Biochemist: The target is an adenylate cyclase from Streptomyces, possibly just one domain of it: MVVTDGPLSRPVPVALRYEPGAEPPSVRFVLPAGSWTFPRTVLERGLRFPAHGDEVDVWPCGRVQTVVEFHSPEGTSVVQFDSSALRSFLRRTYAATPVTR

The starting design is a 73-residue minibinder: SAVSDLIRWLQIEAYFSNINLAKAGKSEKDVEALREEMRSDLEELIEEYGITDEKDKELLFSVHESLIELIAQ

The predicted pose of the binder on its target:
Amino acid sequence: MVVTDGPLSRPVPVALRYEPGAEPPSVRFVLPAGSWTFPRTVLERGLRFPAHGDEVDVWPCGRVQTVVEFHSPEGTSVVQFDSSALRSFLRRTYAATPVTR
Amino acid sequence: SAVSDLIRWLQIEAYFSNINLAKAGKSEKDVEALREEMRSDLEELIEEYGITDEKDKELLFSVHESLIELIAQ
Repeated sequence: MVVTDGPLSRPVPVALRYEPGAEPPSVRFVLPAGSWTFPRTVLERGLRFPAHGDEVDVWPCGRVQTVVEFHSPEGTSVVQFDSSALRSFLRRTYAATPVTR
Repeated sequence: SAVSDLIRWLQIEAYFSNINLAKAGKSEKDVEALREEMRSDLEELIEEYGITDEKDKELLFSVHESLIELIAQ
């Protein structure tokens, strides 16, 4: 994962959380700079077309990458993700863990 | 706006693609492949946003070409 807040890029830890109880169902991205929660559908659309949340913009990039802009009063964090990682996360948010009984 | 969204997308795409190309040696073949891929994606997005104004399209394609020329240098 790469975060850009200027002309240079650097790796940064990002945690992804699913918040199914939110209305609508939402995802939360936790960065050192802060935490952003936005509808899961915005992330889904952003894998294919530009998509916009309240303080988040999601951009397809290079067909295998996805760029997310996280806005705050202090500035904007721009992070590039492998699209496959985001798709895997999204798939897990839709899949119920099978219950064997 | 739709036009401003696509200008931002072009800037983002060019920025990250140029970094990846520079790491790979930035051959003329790679730059031309990027030009074709970005143009194809831009045309798809123009259709998706429903942009029909010819001056708007001319601006978007001009920005695309300008960004590719910068990458090619």

Where do they meet?

Structural biologist: The binder's first helix lies across target strands carrying His52, Trp59, Pro60, Val67, Glu69, Val78 and Gln80. Its second helix meets the target's loop residues Phe49, Pro50 and Arg63. Every structure and change in binding here is a prediction, with no measurement behind it. Each variant is compared with the baseline, the best design so far.

Biochemist: What does I12M do, in the first helix?

Structural biologist: It ranks far worse, and no reliable binding pose emerges. The binder's Ile12 sits against the target's Trp59 and Val67. Methionine is also hydrophobic, but longer and more flexible, so the fit probably depends on isoleucine's shape.

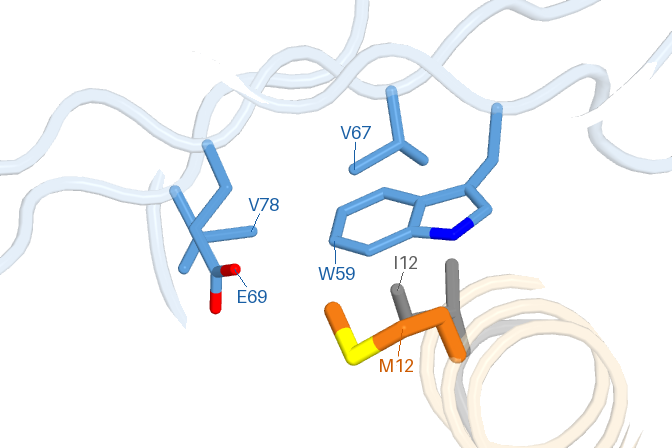
I12M beside the target's Trp59, Val67, Glu69 and Val78, with the old side chain gray, the new one orange and target residues blue. Throughout, dashed lines are the polar contacts of just the one model drawn; the description keeps to bonds found in a majority of the models.

Biochemist: And E48Q, in the second helix?

Structural biologist: That ranks better and becomes the baseline. The binder's Gln48 rests on the target's Phe49 as the glutamate does, and the binder's Tyr49 now reaches that ring too. A neutral amide may suit an aromatic neighbor better than an unpaired charge.

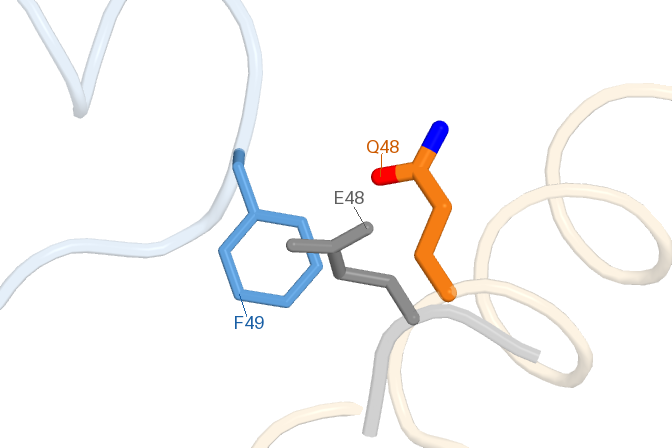
E48Q next to the target's Phe49.

Biochemist: What about D5Q+E37D+Q48K?

Structural biologist: It is a much poorer predicted binder, with no dependable placement. In the baseline, the binder's Asp5 hydrogen-bonds to the target's His52, Glu37 pairs with the target's Arg63, and Gln48 touches Phe49. A shorter acid might miss Arg63, but these mutations can't be judged separately.

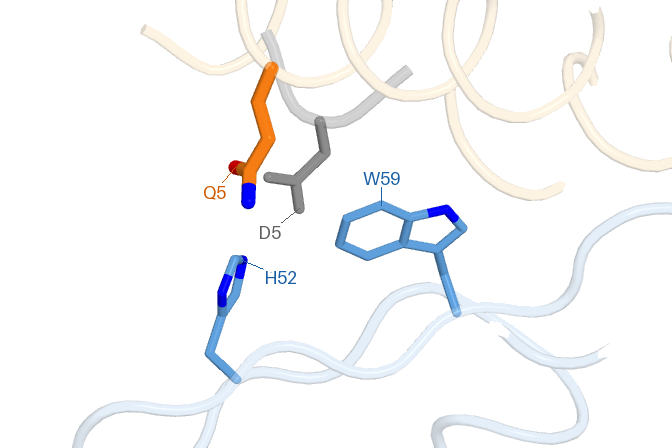
D5Q with the target's His52 and Trp59.

Biochemist: How does D5T+R8H+I12V fare?

Structural biologist: Far worse, and its pose is uncertain. The binder's Arg8 normally lies along the target's Trp59 and forms a salt bridge with Glu69. Histidine is shorter and mostly neutral, valine offers less bulk than Ile12, and threonine alters the partner of the target's His52. Any of these could matter.

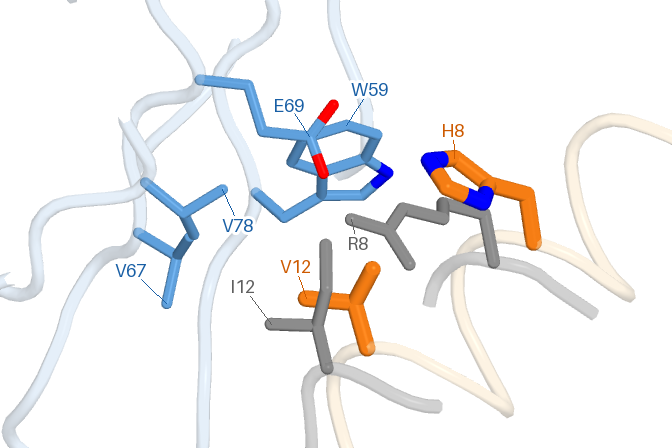
I12V and R8H near the target's Trp59, Val67, Glu69 and Val78.

Biochemist: Take F16S, in the first helix.

Structural biologist: It is predicted to be severely damaging, leaving no convincing complex. The binder's Phe16 covers the target's Thr4, Cys61, Val67, Val78 and Gln80. Serine is presumably too small to cover that partly hydrophobic patch.

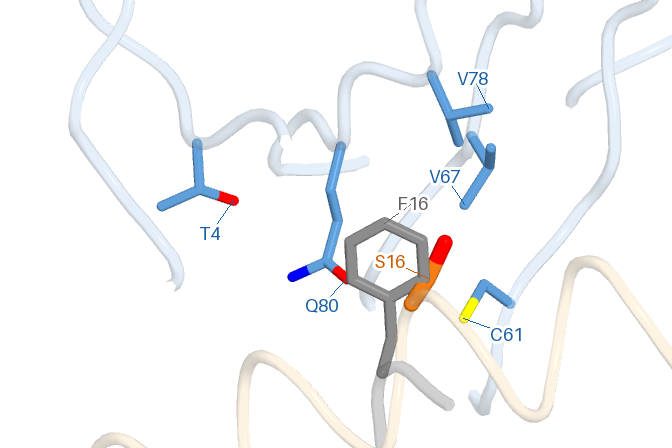
F16S among the target's Thr4, Cys61, Val67, Val78 and Gln80.

Biochemist: What happens with W9Y+E37Q+Q48M?

Structural biologist: The variant ranks far worse and can't be placed with confidence. The binder's Trp9 nestles against the target's Trp59 and Pro60, hydrogen-bonding to the Pro60 backbone. Tyrosine lacks the indole NH, and Gln37 can't form a salt bridge with the target's Arg63. Both are plausible costs, while methionine's effect beside Phe49 is unknown.

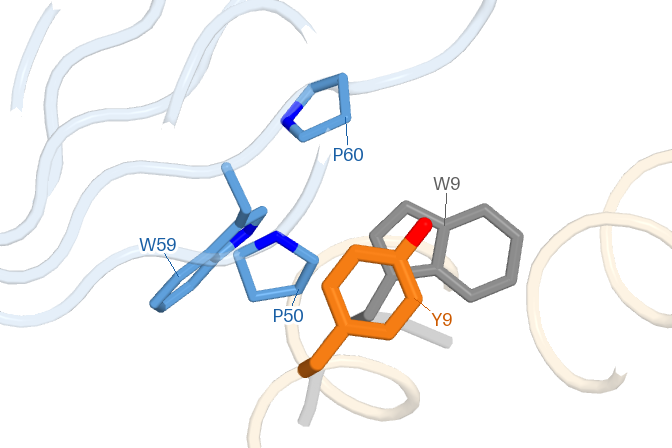
W9Y beside the target's Pro50, Trp59 and Pro60.

Biochemist: And L45Q, in the second helix?

Structural biologist: A much poorer predicted binder. Like the leucine, the binder's Gln45 touches the target's Phe49, and it adds a hydrogen bond to the target's Arg48 backbone. The binder's Trp9 also gains contact with Pro50. Those gains don't explain the drop, though burying a polar amide may cost more than its hydrogen bond repays.

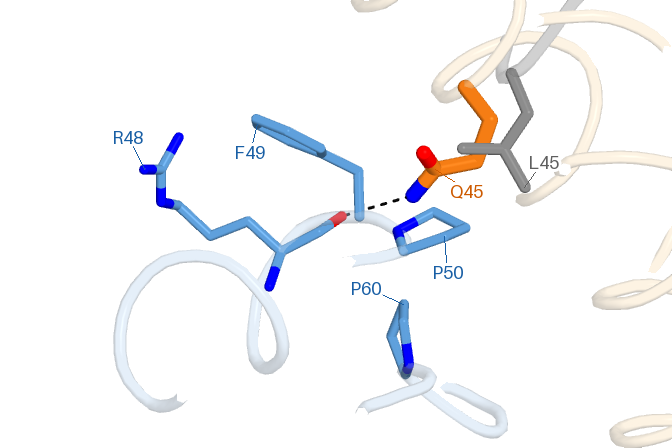
L45Q with the target's Arg48, Phe49, Pro50 and Pro60.

Biochemist: What does R8Y+I12F+F16Y give?

Structural biologist: A far worse ranking and no trustworthy pose. Tyr8 removes the binder's charge opposite the target's Glu69, Phe12 adds bulk by Trp59 and Val67, and Tyr16 brings a hydroxyl to the patch around Val78. Crowding or the lost charge could be responsible.

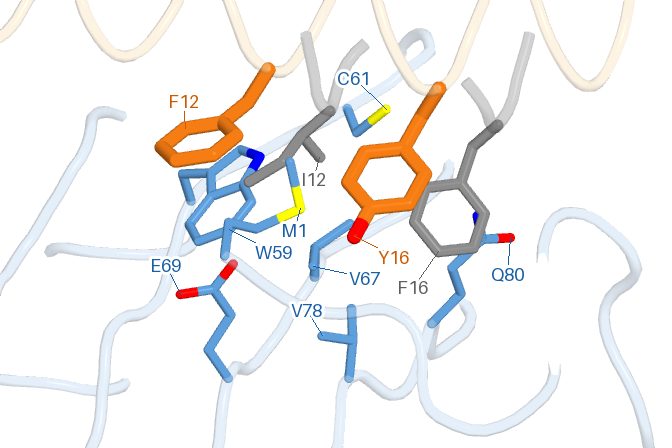
F16Y and I12F near the target's Trp59, Cys61, Val67, Val78 and Gln80.

Biochemist: How about E13V+F16R+D41Y?

Structural biologist: It ranks worse. The binder's Val13 still touches the target's Cys61 but loses glutamate's hydrogen bond to the Gly62 backbone. Arg16 gives up the target's Val67 and Val78 while hydrogen-bonding to Thr4, Ser9 and Gln80. The binder's Tyr41 trades a salt bridge with Arg63 for contact with Gly62 and a hydrogen bond to the target's Arg48 backbone. The new polar contacts apparently fail to offset the losses.

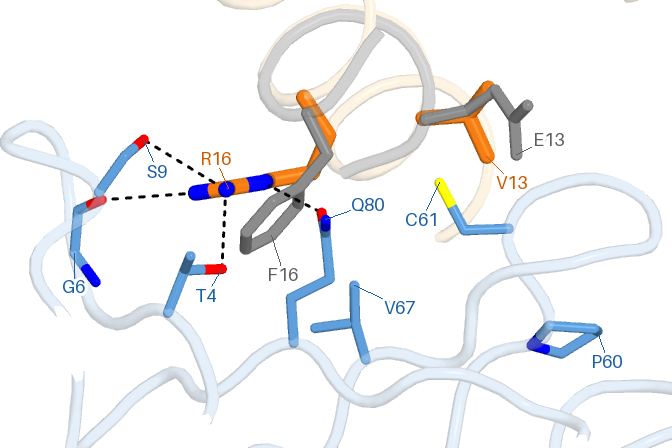
F16R and E13V with the target's Thr4, Ser9, Cys61, Val67 and Gln80.

Biochemist: And E13Y, in the first helix?

Structural biologist: It is predicted to be highly advantageous, and joins E48Q in the baseline. The binder's Tyr13 keeps the hydrogen bond to the target's Gly62 backbone and lies against both Cys61 and Gly62. Glycine leaves the backbone exposed, which probably suits a flat ring. Elsewhere, the binder's Asp5 reaches Trp59, Trp9 reaches Pro50 and Asn20 hydrogen-bonds to Gln80, while Tyr15, Phe16 and Glu37 each give up some packing.

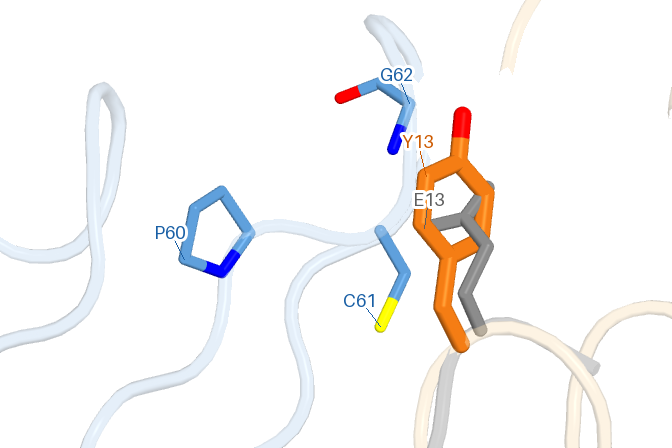
E13Y against the target's Pro60, Cys61 and Gly62.

Biochemist: What of D5N+Y13L+K23N?

Structural biologist: That ranks far worse. The binder's Leu13 retains the target's Cys61 but loses both packing and hydrogen bonding at Gly62. Asn23 drops the lysine's hydrogen bond to the target's Ser9, and Asn5 still hydrogen-bonds to His52 but no longer rests against it. The losses may add up.

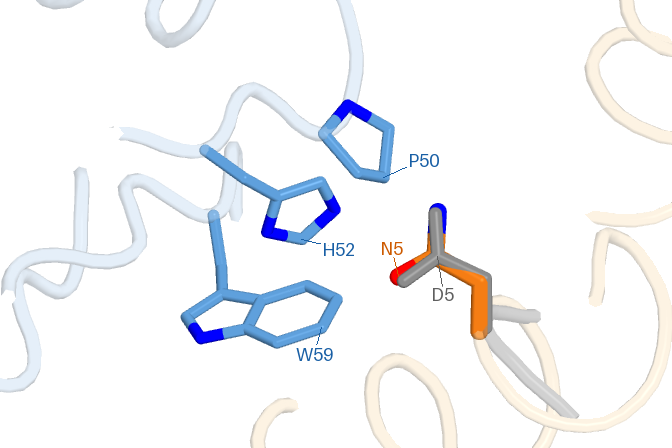
D5N near the target's Pro50, His52 and Trp59.

Biochemist: And Y13Q+D41Q+L45M?

Structural biologist: It is a far poorer predicted binder. The binder's Gln13 keeps the hydrogen bond to the target's Gly62 but loses the packing there. Gln41 only grazes that loop, like the aspartate, and Met45 keeps leucine's partners, Phe49 and Pro50. The binder's Glu37 regains its salt bridge with Arg63, while Asp5 lets go of Trp59 and Asn20 of Gln80. This hints that the ring matters beyond its hydrogen bond, without isolating it.

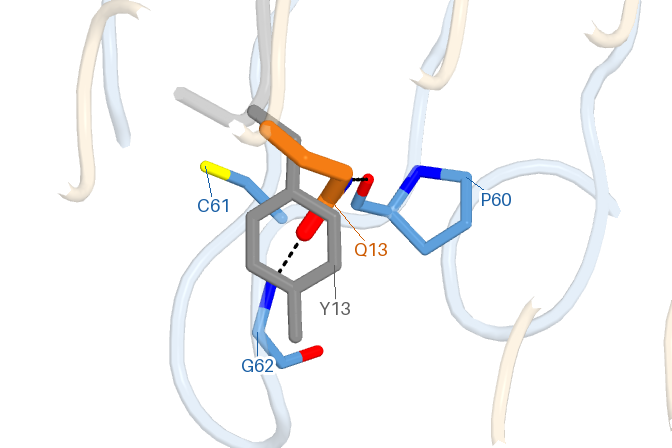
Y13Q beside the target's Pro60, Cys61 and Gly62.

Biochemist: What does E32I do, in the second helix?

Structural biologist: It is predicted to be tolerated, ranking about level, and the baseline stays. Neither side chain makes lasting contact with the target, which probably explains why so different a residue changes so little.

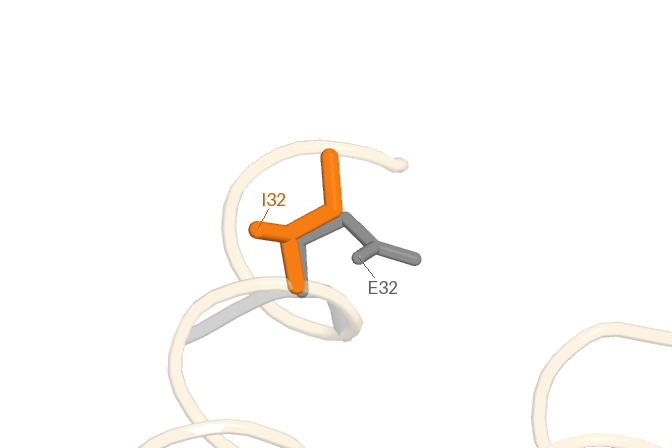
E32I, with no target residue close enough to draw.

Biochemist: How does R8V+N20Q+Y49L compare?

Structural biologist: It ranks far worse. The binder's Val8 loses the salt bridge with the target's Glu69 and only brushes Trp59, which Asp5 also releases. Gln20 lacks the asparagine's hydrogen bond to Gln80, and the binder's Leu49 loses a faint contact with Pro50. Removing arginine looks costly, but it isn't the only change.

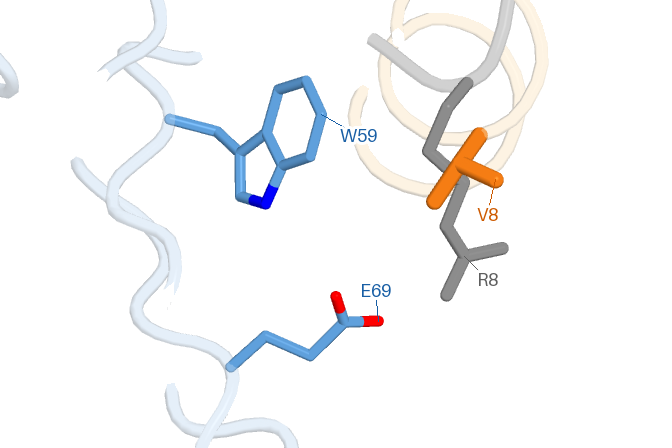
R8V with the target's Trp59 and Glu69.

Biochemist: And D5E+L6I+Q48E?

Structural biologist: That is a better predicted binder and becomes the baseline. The binder's Glu5 keeps aspartate's contacts with His52 and Trp59, and position 6 stays off the target. The binder's Gln48 has no persistent partner in the previous baseline, whereas Glu48 touches Phe49 and forms a salt bridge with the target's Arg45. The binder's Glu44 also reaches Phe49, and Glu37 hydrogen-bonds to the Arg63 backbone. Glutamate at 48 lacks that salt bridge in the starting design, so its value may depend on finding a partner, though no single mutation can take the credit.

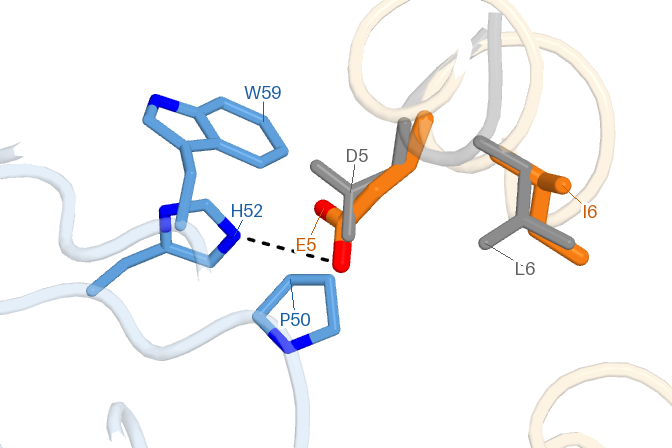
D5E and L6I near the target's Pro50, His52 and Trp59.

Biochemist: What about R8W+W9P+I19V?

Structural biologist: It is predicted to be very damaging, and no credible pose results. The binder's Trp8 can't supply a charge for the target's Glu69. Pro9 removes the indole that meets the target's Pro50, Trp59 and Pro60, and may distort the helix. Val19 shortens the side chain touching the target's Pro7. Their individual shares are unknown.

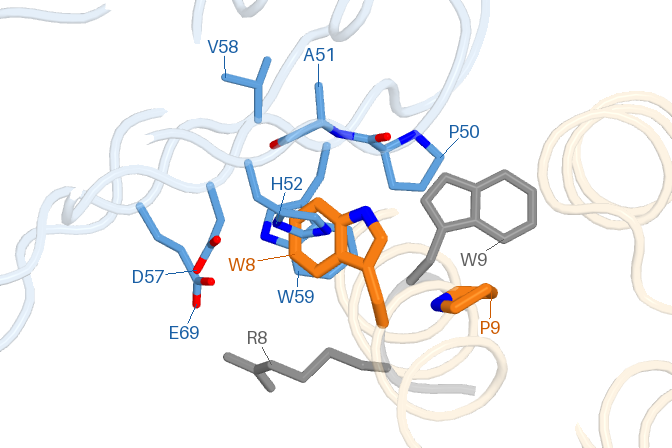
W9P and R8W laid onto the baseline's pose, near the target's Pro50, His52, Trp59 and Glu69.

Biochemist: Which design comes out best overall?

Structural biologist: The one carrying D5E+L6I+E13Y, with position 48 back at glutamate. It ranks far better than the start and has a confidently predicted interface: SAVSEIIRWLQIYAYFSNINLAKAGKSEKDVEALREEMRSDLEELIEEYGITDEKDKELLFSVHESLIELIAQ

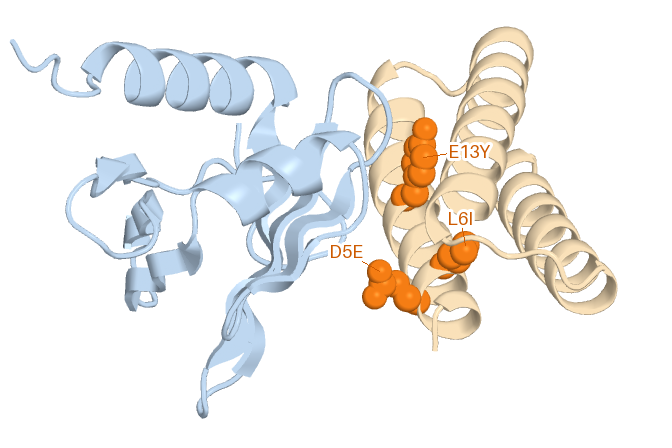
The final complex, with the target pale blue, the binder pale orange and side chains that differ from the start as orange spheres.

Biochemist: So what does this target want from a binder?

Structural biologist: The predictions favor a closely fitted hydrophobic face on the binder's first helix: branched Ile12 against the target's Trp59 and Val67, aromatic Phe16 over Val67 and Val78, and Tyr13 lying on Cys61 and Gly62 with a backbone hydrogen bond. On the second helix, they favor nonpolar Leu45 by the target's Phe49 and Pro50. Single mutations support each of these.

The binder's Trp9, hydrogen-bonded to the Pro60 backbone, and Arg8, spanning Trp59 and Glu69, also look worth keeping, though they change only in combinations. Around that core, the best design has acids with partners: the binder's Glu5 with the target's His52, Asp41 with Arg63, Glu44 with Arg48 and Glu48 with Arg45.

The predictions argue against methionine at binder position 12, a small polar residue at 16 or an amide at 45, and more generally against trading well-fitted hydrophobic contact for extra hydrogen bonds.